# Mutating a nanobody against a phage tail terminator

The target was the tail terminator of an unclassified Cheoctovirus.

Target sequence: MSGDPLPHRVVRRVDGRDVPEEGSDSAVVSVHTFAASDEAAENEAELTHQRMLELVVNPLVEIPLGGGVVARIDYARVMMKPVLVEYDDDGHLVRHVGRYEIGVQYI

Starting nanobody, numbered sequentially along the chain: QVQLQESGGGLVQAGGSLRLSCAASGNISRFNSLGWYRQAPGKEREFVAGIRRRITAAADSVKGRFTISRDNAKNTVYLQMNSLKPEDTAVYYCAALEAATRLPYWGQGTQVTVSS

Structure prediction before any mutation:
């Protein structure tokens, strides 16, 4: 994060449910976007949110996980649209955080 | 088992418009989300546009030109394609995920050809 090129994104899983007997899982993820100014940070957060909306509406996203395992995203929803969160006391790094729930089926 | 059938494809000149339809057998409201994909010769299939409830989104390459909509009374999803370009030439597929079973369904595809 520090020293990384800007803008950039970090994804963190902050919650989730696992239903192994049904071959499914869900995760709540926080998506953080960083930039060097208020305007750049707002633009980056909006672009990131639009990418997440594609997951919300895209009916059949499949992700190879390695080892022959494939996850299919079978739903996604917006829990929190990106909001401004001050990250660096120096004011040189501006952060937005959005939160999404993503459900998967392992196939 | 629910089936999806595309129609409305064809040959059109660049700058023209087409409207694709995806008709569902059975009640379309059973689907969480519905979407359009396309595959050009020699390329991988790519997402075009999708709709879930009142939320829609489209791929960057078609944003502003293509609009997805749904008519539940007609069990149909539409893709309005405006300002068509030769690079939009592809077979267009409708796809959906059934909410209760989480099973995927694909249509057979409809050809769209845009001539320069």

All structures and binding outcomes here are computed predictions, untested by experiment.

## Trial 1

G50T/I51L/R52N/L97K was predicted to be severely damaging relative to the starting nanobody, the first reference. The binder's R52, in CDR2, had lain against target V56 and V57, and L97, in CDR3, against target L60 and D74; G50 and I51 only grazed target V57. The variant could not be placed reliably, so its contacts were unknown. Shortening residue 52 and putting a charge beside a target leucine were both possible causes.

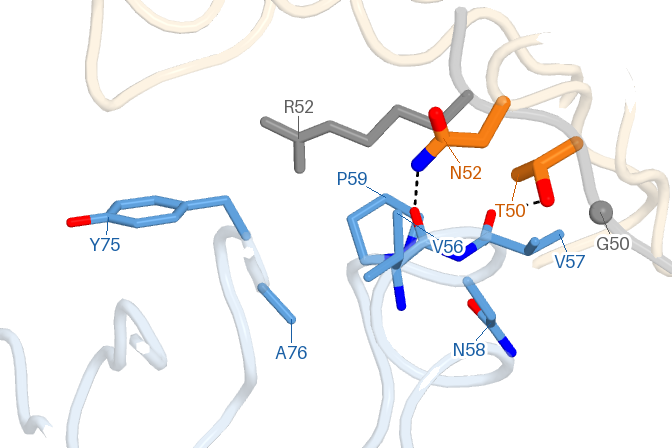
R52N and G50T near target V56, V57 and P59, with old side chains gray, new ones orange and target residues blue. Throughout, dashed lines are the polar contacts of just the one model drawn; some don't hold up in repeat predictions, and the text doesn't count them.

## Trial 2

N32H/I51L/R52M/A95V was expected to hurt. Only R52 had made substantial contact: CDR1 residue N32 brushed target D74, I51 target V57, and A95 target P59 and L60. Methionine keeps much of arginine's length but lacks its hydrogen-bonding tip. That may have mattered, although the uncertain binding position prevented a firm explanation.

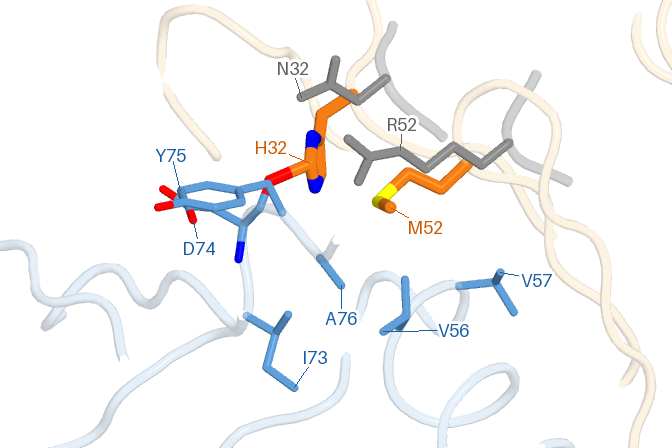
R52M and N32H near target V56, V57, I73 and D74.

## Trial 3

The prediction for S33T/I51Y/I55V/T56S was that it would hurt. The binder's S33 had rested on target P59 and I55 on target V57, which I51 and T56 just reached. No dependable complex emerged. Added bulk at 33 or 51, or a shorter hydrophobic side chain at 55, could have spoiled the fit.

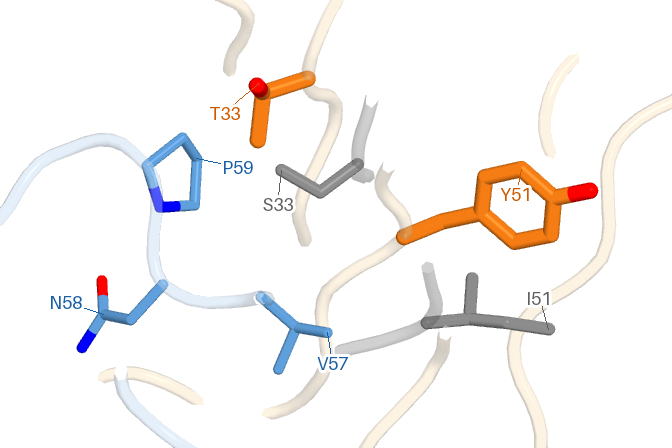
S33T and I51Y beside target V57, N58 and P59.

## Trial 4

G35R/I51L/L97F/R102H was expected to hurt badly. In the reference, CDR3 residue R102 formed a salt bridge with target D74, L97 covered target L60 and D74, and G35 lay at the edge of target P59. The variant's placement was unresolved. Arginine at 35 and phenylalanine at 97 may have needed more room than this surface allowed.

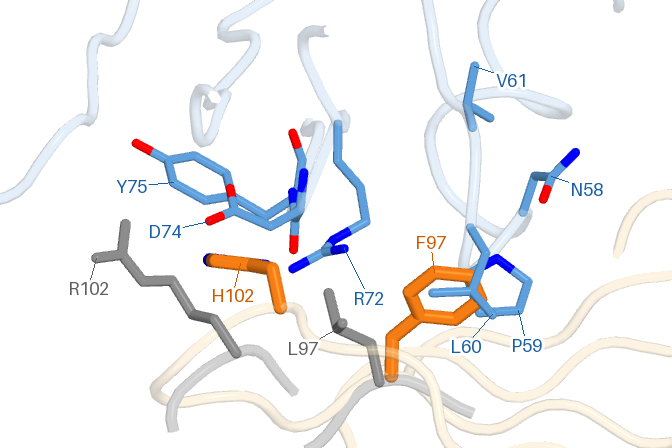
R102H and L97F overlaid on the earlier pose, near target L60, R72 and D74.

## Trial 5

G35Q/Y105F was predicted to be damaging, and the reference was retained. The binder's Y105, in CDR3, had no persistent target contact, whereas G35 skimmed target P59. Crowding by the new glutamine was therefore the likelier explanation, but without a trustworthy complex, an effect of losing the tyrosine hydroxyl could not be excluded.

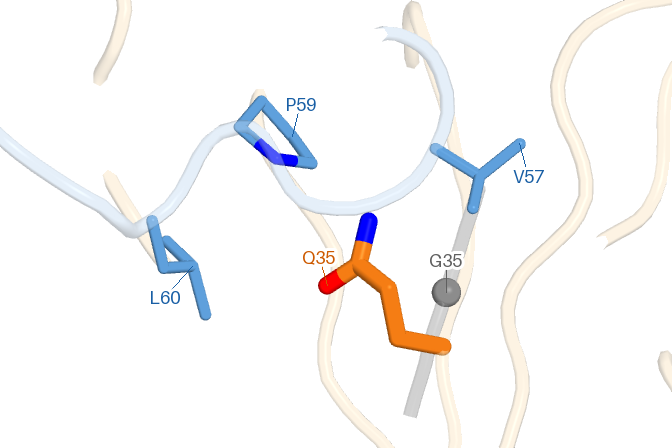
G35Q near target V57, P59 and L60.

## Trial 6

Severe damage was predicted for I55M/A57F/A58K/A96Y. In CDR2, A57 had fitted against the target helix at L53 and E54, with I55 on target V57. A58 and A96 had marginal contacts, with target E54 and with target P59 and L60, respectively. Replacing these alanines with large residues may have held the surfaces apart, though the variant could not be positioned with confidence.

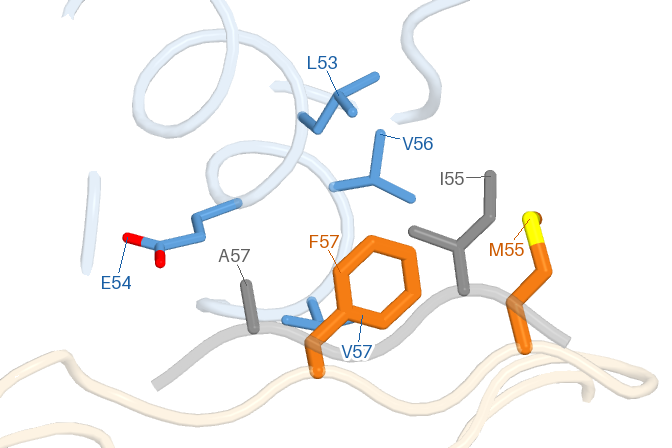
A57F and I55M beside target L53, E54, V56 and V57.

## Trial 7

R53G/A96V was predicted to be advantageous and became the reference. Residue 53, in CDR2, made no lasting target contact before or after, and V96 in CDR3 grazed target P59 and L60 as alanine had. The binder's L97 gained a contact with target R72. Any benefit was probably indirect, perhaps through loop shape, and could not be assigned to either mutation.

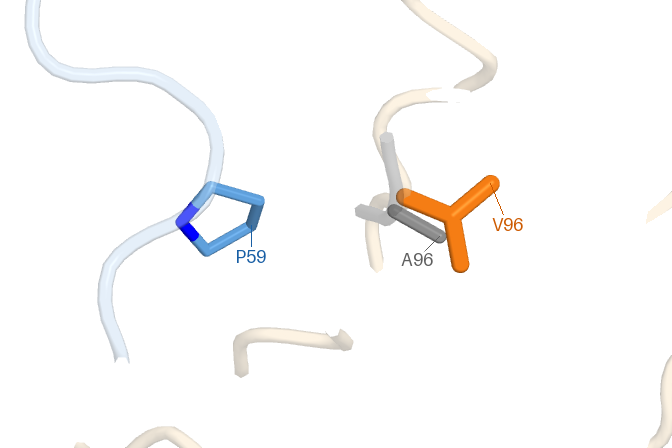
A96V near target P59.

## Trial 8

S33L/I51F/L97E/P104Q was expected to hurt greatly. The CDR3 residues L97 and P104 had both lain on target L60 and R72, with L97 also reaching target D74; S33 and I51 made only light contacts. No reliable arrangement was found for the variant. Polar replacements plausibly covered the target leucine poorly, and E97 may have been repelled by target D74.

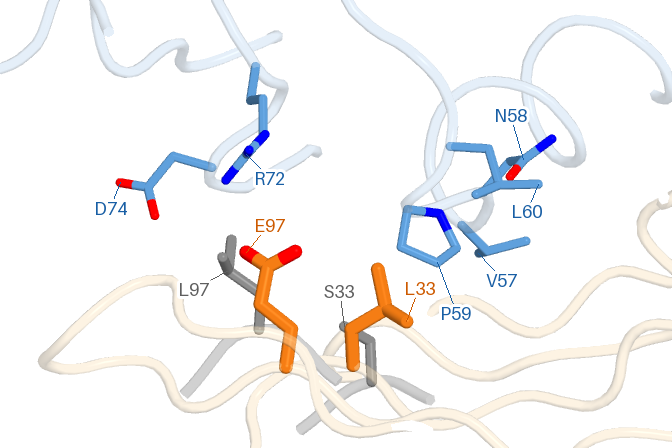
S33L and L97E near target P59, L60, R72 and D74.

## Trial 9

The single mutation R102M was expected to help, and it was carried into the reference. Arginine had formed a salt bridge with target D74, hydrogen-bonded to the backbone of target E22 and rested on target Q105. Methionine gave up those side-chain bonds but kept the hydrogen bond from its own backbone to target R72, and lay against target R72, D74 and Q105.

Elsewhere, the binder's N32 gained a hydrogen bond to target D74, while R52 gained packing and a hydrogen bond with target I73, the latter to its backbone. Packing was lost between R52 and target V56, and between framework Y37 and target N58. A flexible, uncharged residue apparently suited this target strand better, perhaps by freeing D74 for another partner.

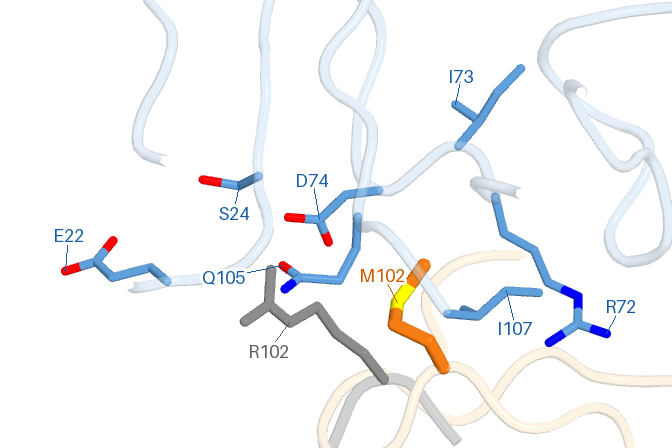
R102M near target E22, R72, D74 and Q105.

## Trial 10

A95L/L97G, both in CDR3, was predicted to be damaging. Leucine at 95 extended alanine's contact with target L60 to include P59, but glycine at 97 lost target R72 and hardly reached P59. The binder's I55 gained contacts with target R77 and V78, while framework D60 lost its salt bridge with target R51. These distant changes suggested a shifted binder whose new packing did not repay the losses.

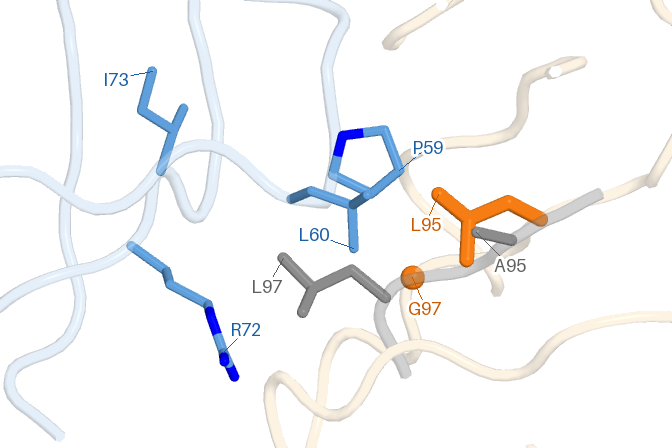
A95L and L97G near target P59, L60 and R72.

## Trial 11

N32D/L34T/I55Q/A57L was expected to hurt substantially. The binder's N32 had hydrogen-bonded to target D74, so aspartate there risked charge repulsion. I55 and A57 had together covered target L53, E54, V56 and V57, while L34 was peripheral. A polar residue at 55 and a larger one at 57 probably suited this largely hydrophobic helix face poorly, but no convincing complex was available to confirm it.

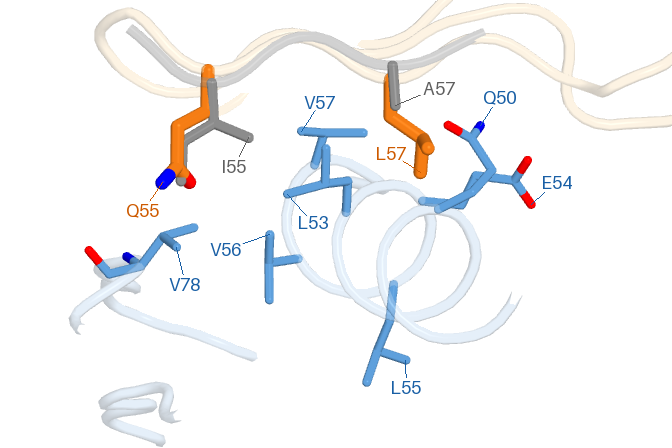
I55Q and A57L overlaid on the earlier pose, beside target L53, E54, V56 and V57.

## Trial 12

S33A/L34M/R54S/V96A was predicted to be advantageous and replaced the reference, undoing the earlier A96V. Alanine at 33 stayed against target P59 but lost serine's hydrogen bond to the backbone of target V57. Residues 34 and 96 still made only glancing contacts, and CDR2 residue 54 still made no steady one. The contacts did not explain the gain, though they suggested that the serine's bond was dispensable.

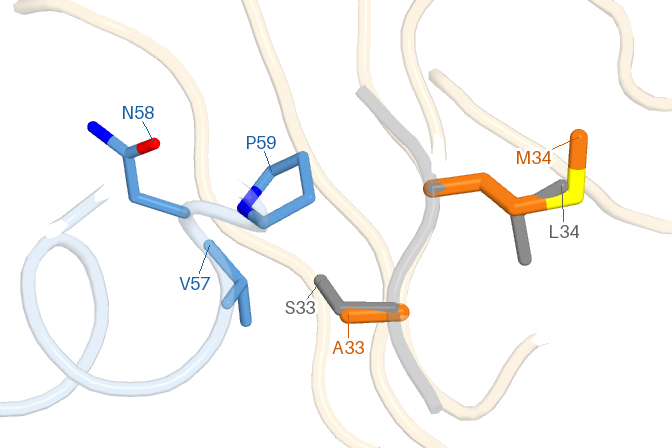
S33A and L34M near target V57, N58 and P59.

## Trial 13

For G35F/R52N, the prediction was severe damage. By now the binder's R52 hydrogen-bonded to the backbones of target V56, I73 and D74 and lay along target V57, I73 and Y75. Asparagine was probably too short to span these sites, and phenylalanine at 35 may have crowded target P59. The variant's position remained uncertain, and the two effects could not be separated.

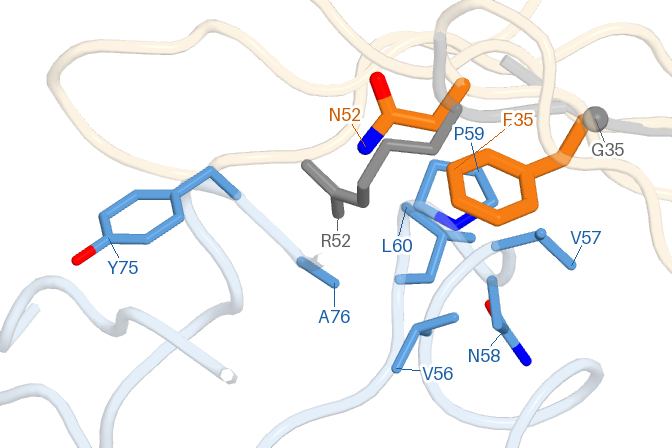
R52N and G35F overlaid on the earlier pose, near target V56, V57, P59 and Y75.

## Trial 14

G50A/R52S/L97F/P104S was likewise expected to hurt badly. It removed the arginine's backbone-binding tip and altered both L97, which had rested on target P59 and R72, and P104, on target L60 and R72. It also added a methyl group near target V57. Any of these changes might have accounted for the failure to model a credible complex.

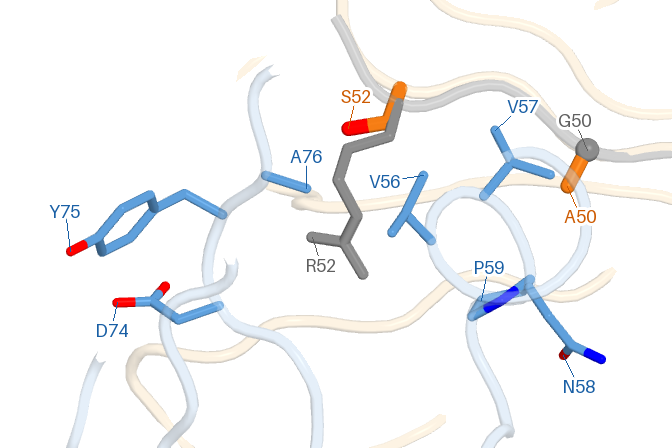
R52S and G50A overlaid on the earlier pose, near target V56, V57, D74 and Y75.

## Trial 15

G50D alone was predicted to be highly damaging. This CDR2 glycine had only brushed target V57, yet replacing it left no well-defined binding position. Aspartate may have forced a charge into a tight space beside the valine, or disturbed the binder's backbone. A lack of room would also fit the earlier variants carrying threonine and alanine here.

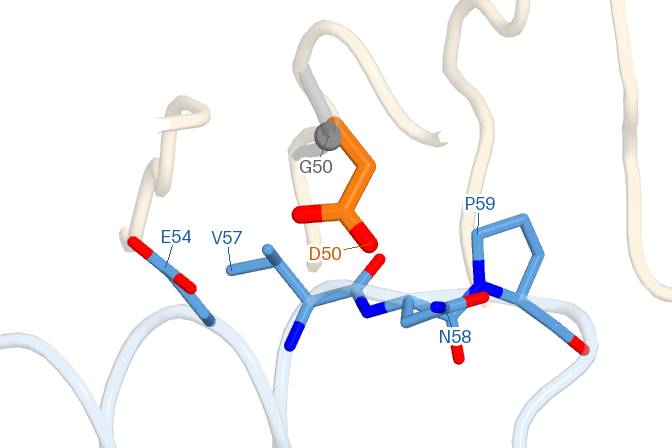
G50D overlaid on the earlier pose, near target E54, V57 and N58.

## Trial 16

A large loss came with A33P/R52S/A59D/M102F, which was expected to hurt. Serine at 52 kept only the contact with target V57, losing the arginine's hydrogen bonds, and N32 no longer bonded to target D74. F102 retained most of methionine's contacts but missed target I107, and D59 lost alanine's faint contact with target E54. P33 touched more of the target, adding V57 and D74, but this apparently could not offset the missing bonds.

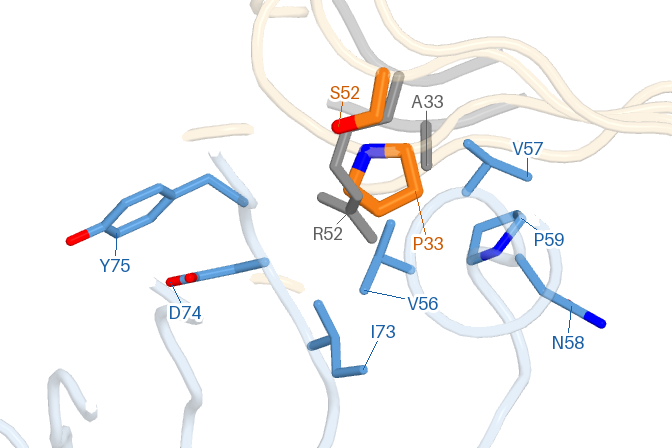
R52S and A33P near target V57, P59, I73 and D74.

## Trial 17

G35F/I51W/R52D/A57K was predicted to be very damaging. Aspartate at 52 could not donate arginine's hydrogen bonds to the target backbone, and lysine replaced the compact A57 against target L53 and E54. Large rings also entered positions 35 and 51, which had only skirted target P59 and V57. Lost bonds and crowding were both plausible, but the variant's contacts could not be established.

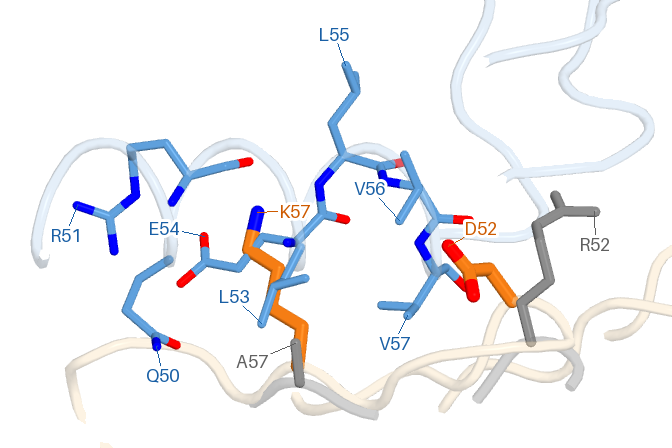
R52D and A57K overlaid on the earlier pose, beside target L53, E54, V56 and V57.

## Trial 18

The reversion M34L was predicted to be tolerated, with essentially no change, and the reference kept methionine. Either hydrophobic residue at this CDR1 position only grazed target V57 and P59. L34M therefore probably contributed little to the gain in trial 12.

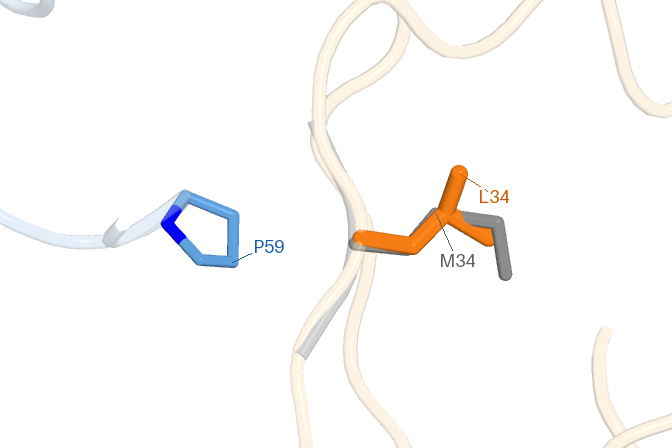
M34L near target P59.

## Trial 19

R52A/M102R was expected to hurt severely. Alanine at 52 touched target V56 and V57 but lost the hydrogen bonds and the reach to target I73 and Y75. R102 restored the salt bridge with target D74, while losing the backbone bond to target R72 and the contacts with target Q105 and I107. The binder's N32 also lost its bond to target D74, and A57 left target L53. Regaining the charge pair apparently did not make up for this wider loss.

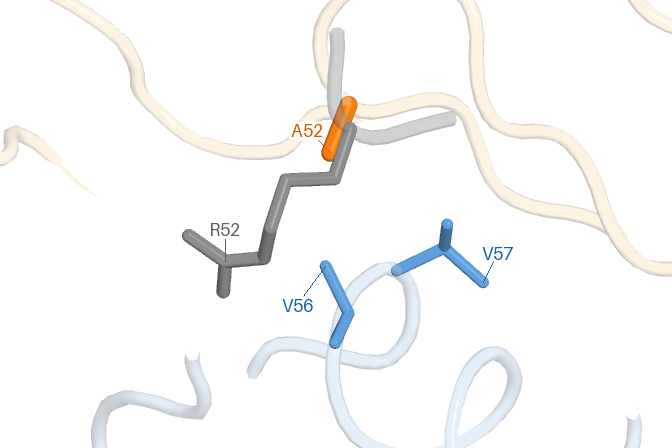
R52A near target V56 and V57, with the old binder overlaid on the new pose.

## The best design

The best design came from trial 12 and carried S33A/L34M/R53G/R54S/R102M. Its predicted interface was far better than that of the starting nanobody, although it was modelled with only moderate confidence.

Final sequence: QVQLQESGGGLVQAGGSLRLSCAASGNISRFNAMGWYRQAPGKEREFVAGIRGSITAAADSVKGRFTISRDNAKNTVYLQMNSLKPEDTAVYYCAALEAATMLPYWGQGTQVTVSS

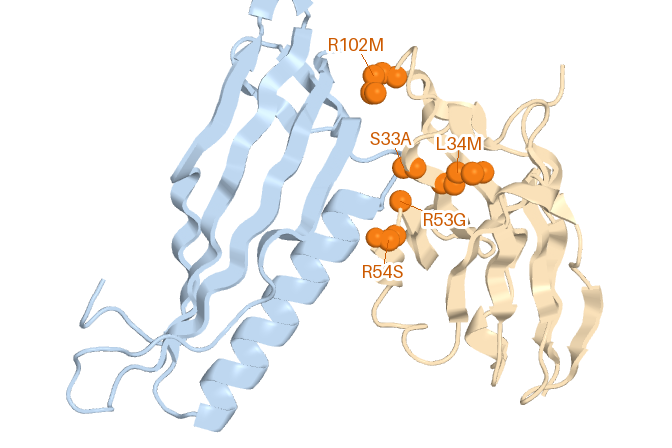
The final complex, with the target pale blue, the binder pale orange and side chains that differ from the start as orange spheres.

## What the target wants from a binder

The predictions favored a long hydrogen-bond donor at binder position 52, where arginine linked the backbones of target V56, I73 and D74. Every variant lacking it fared worse, although all carried other mutations. Near target D74, they favored neutral partners: N32 for hydrogen bonding and M102 for packing along the strand. Methionine's advantage over the salt-bridging arginine was the only gain traced to one mutation.

Nonpolar side chains covered target P59 and L60, namely A33, A95, L97 and P104, helped by framework Y37 and W106. Hydrophobic I55 and small A57 fitted the target helix. The framework also supplied Y37 and F47 at target N58, D60 at target R51 and K63 at target Q50, though these were never varied.

The predictions argued against shortening residue 52, placing charged or polar groups on the hydrophobic contacts, and enlarging G35, G50 or A57. Of these, only G50D was examined alone, and it indicated that even a residue with almost no target contact could need to stay unchanged.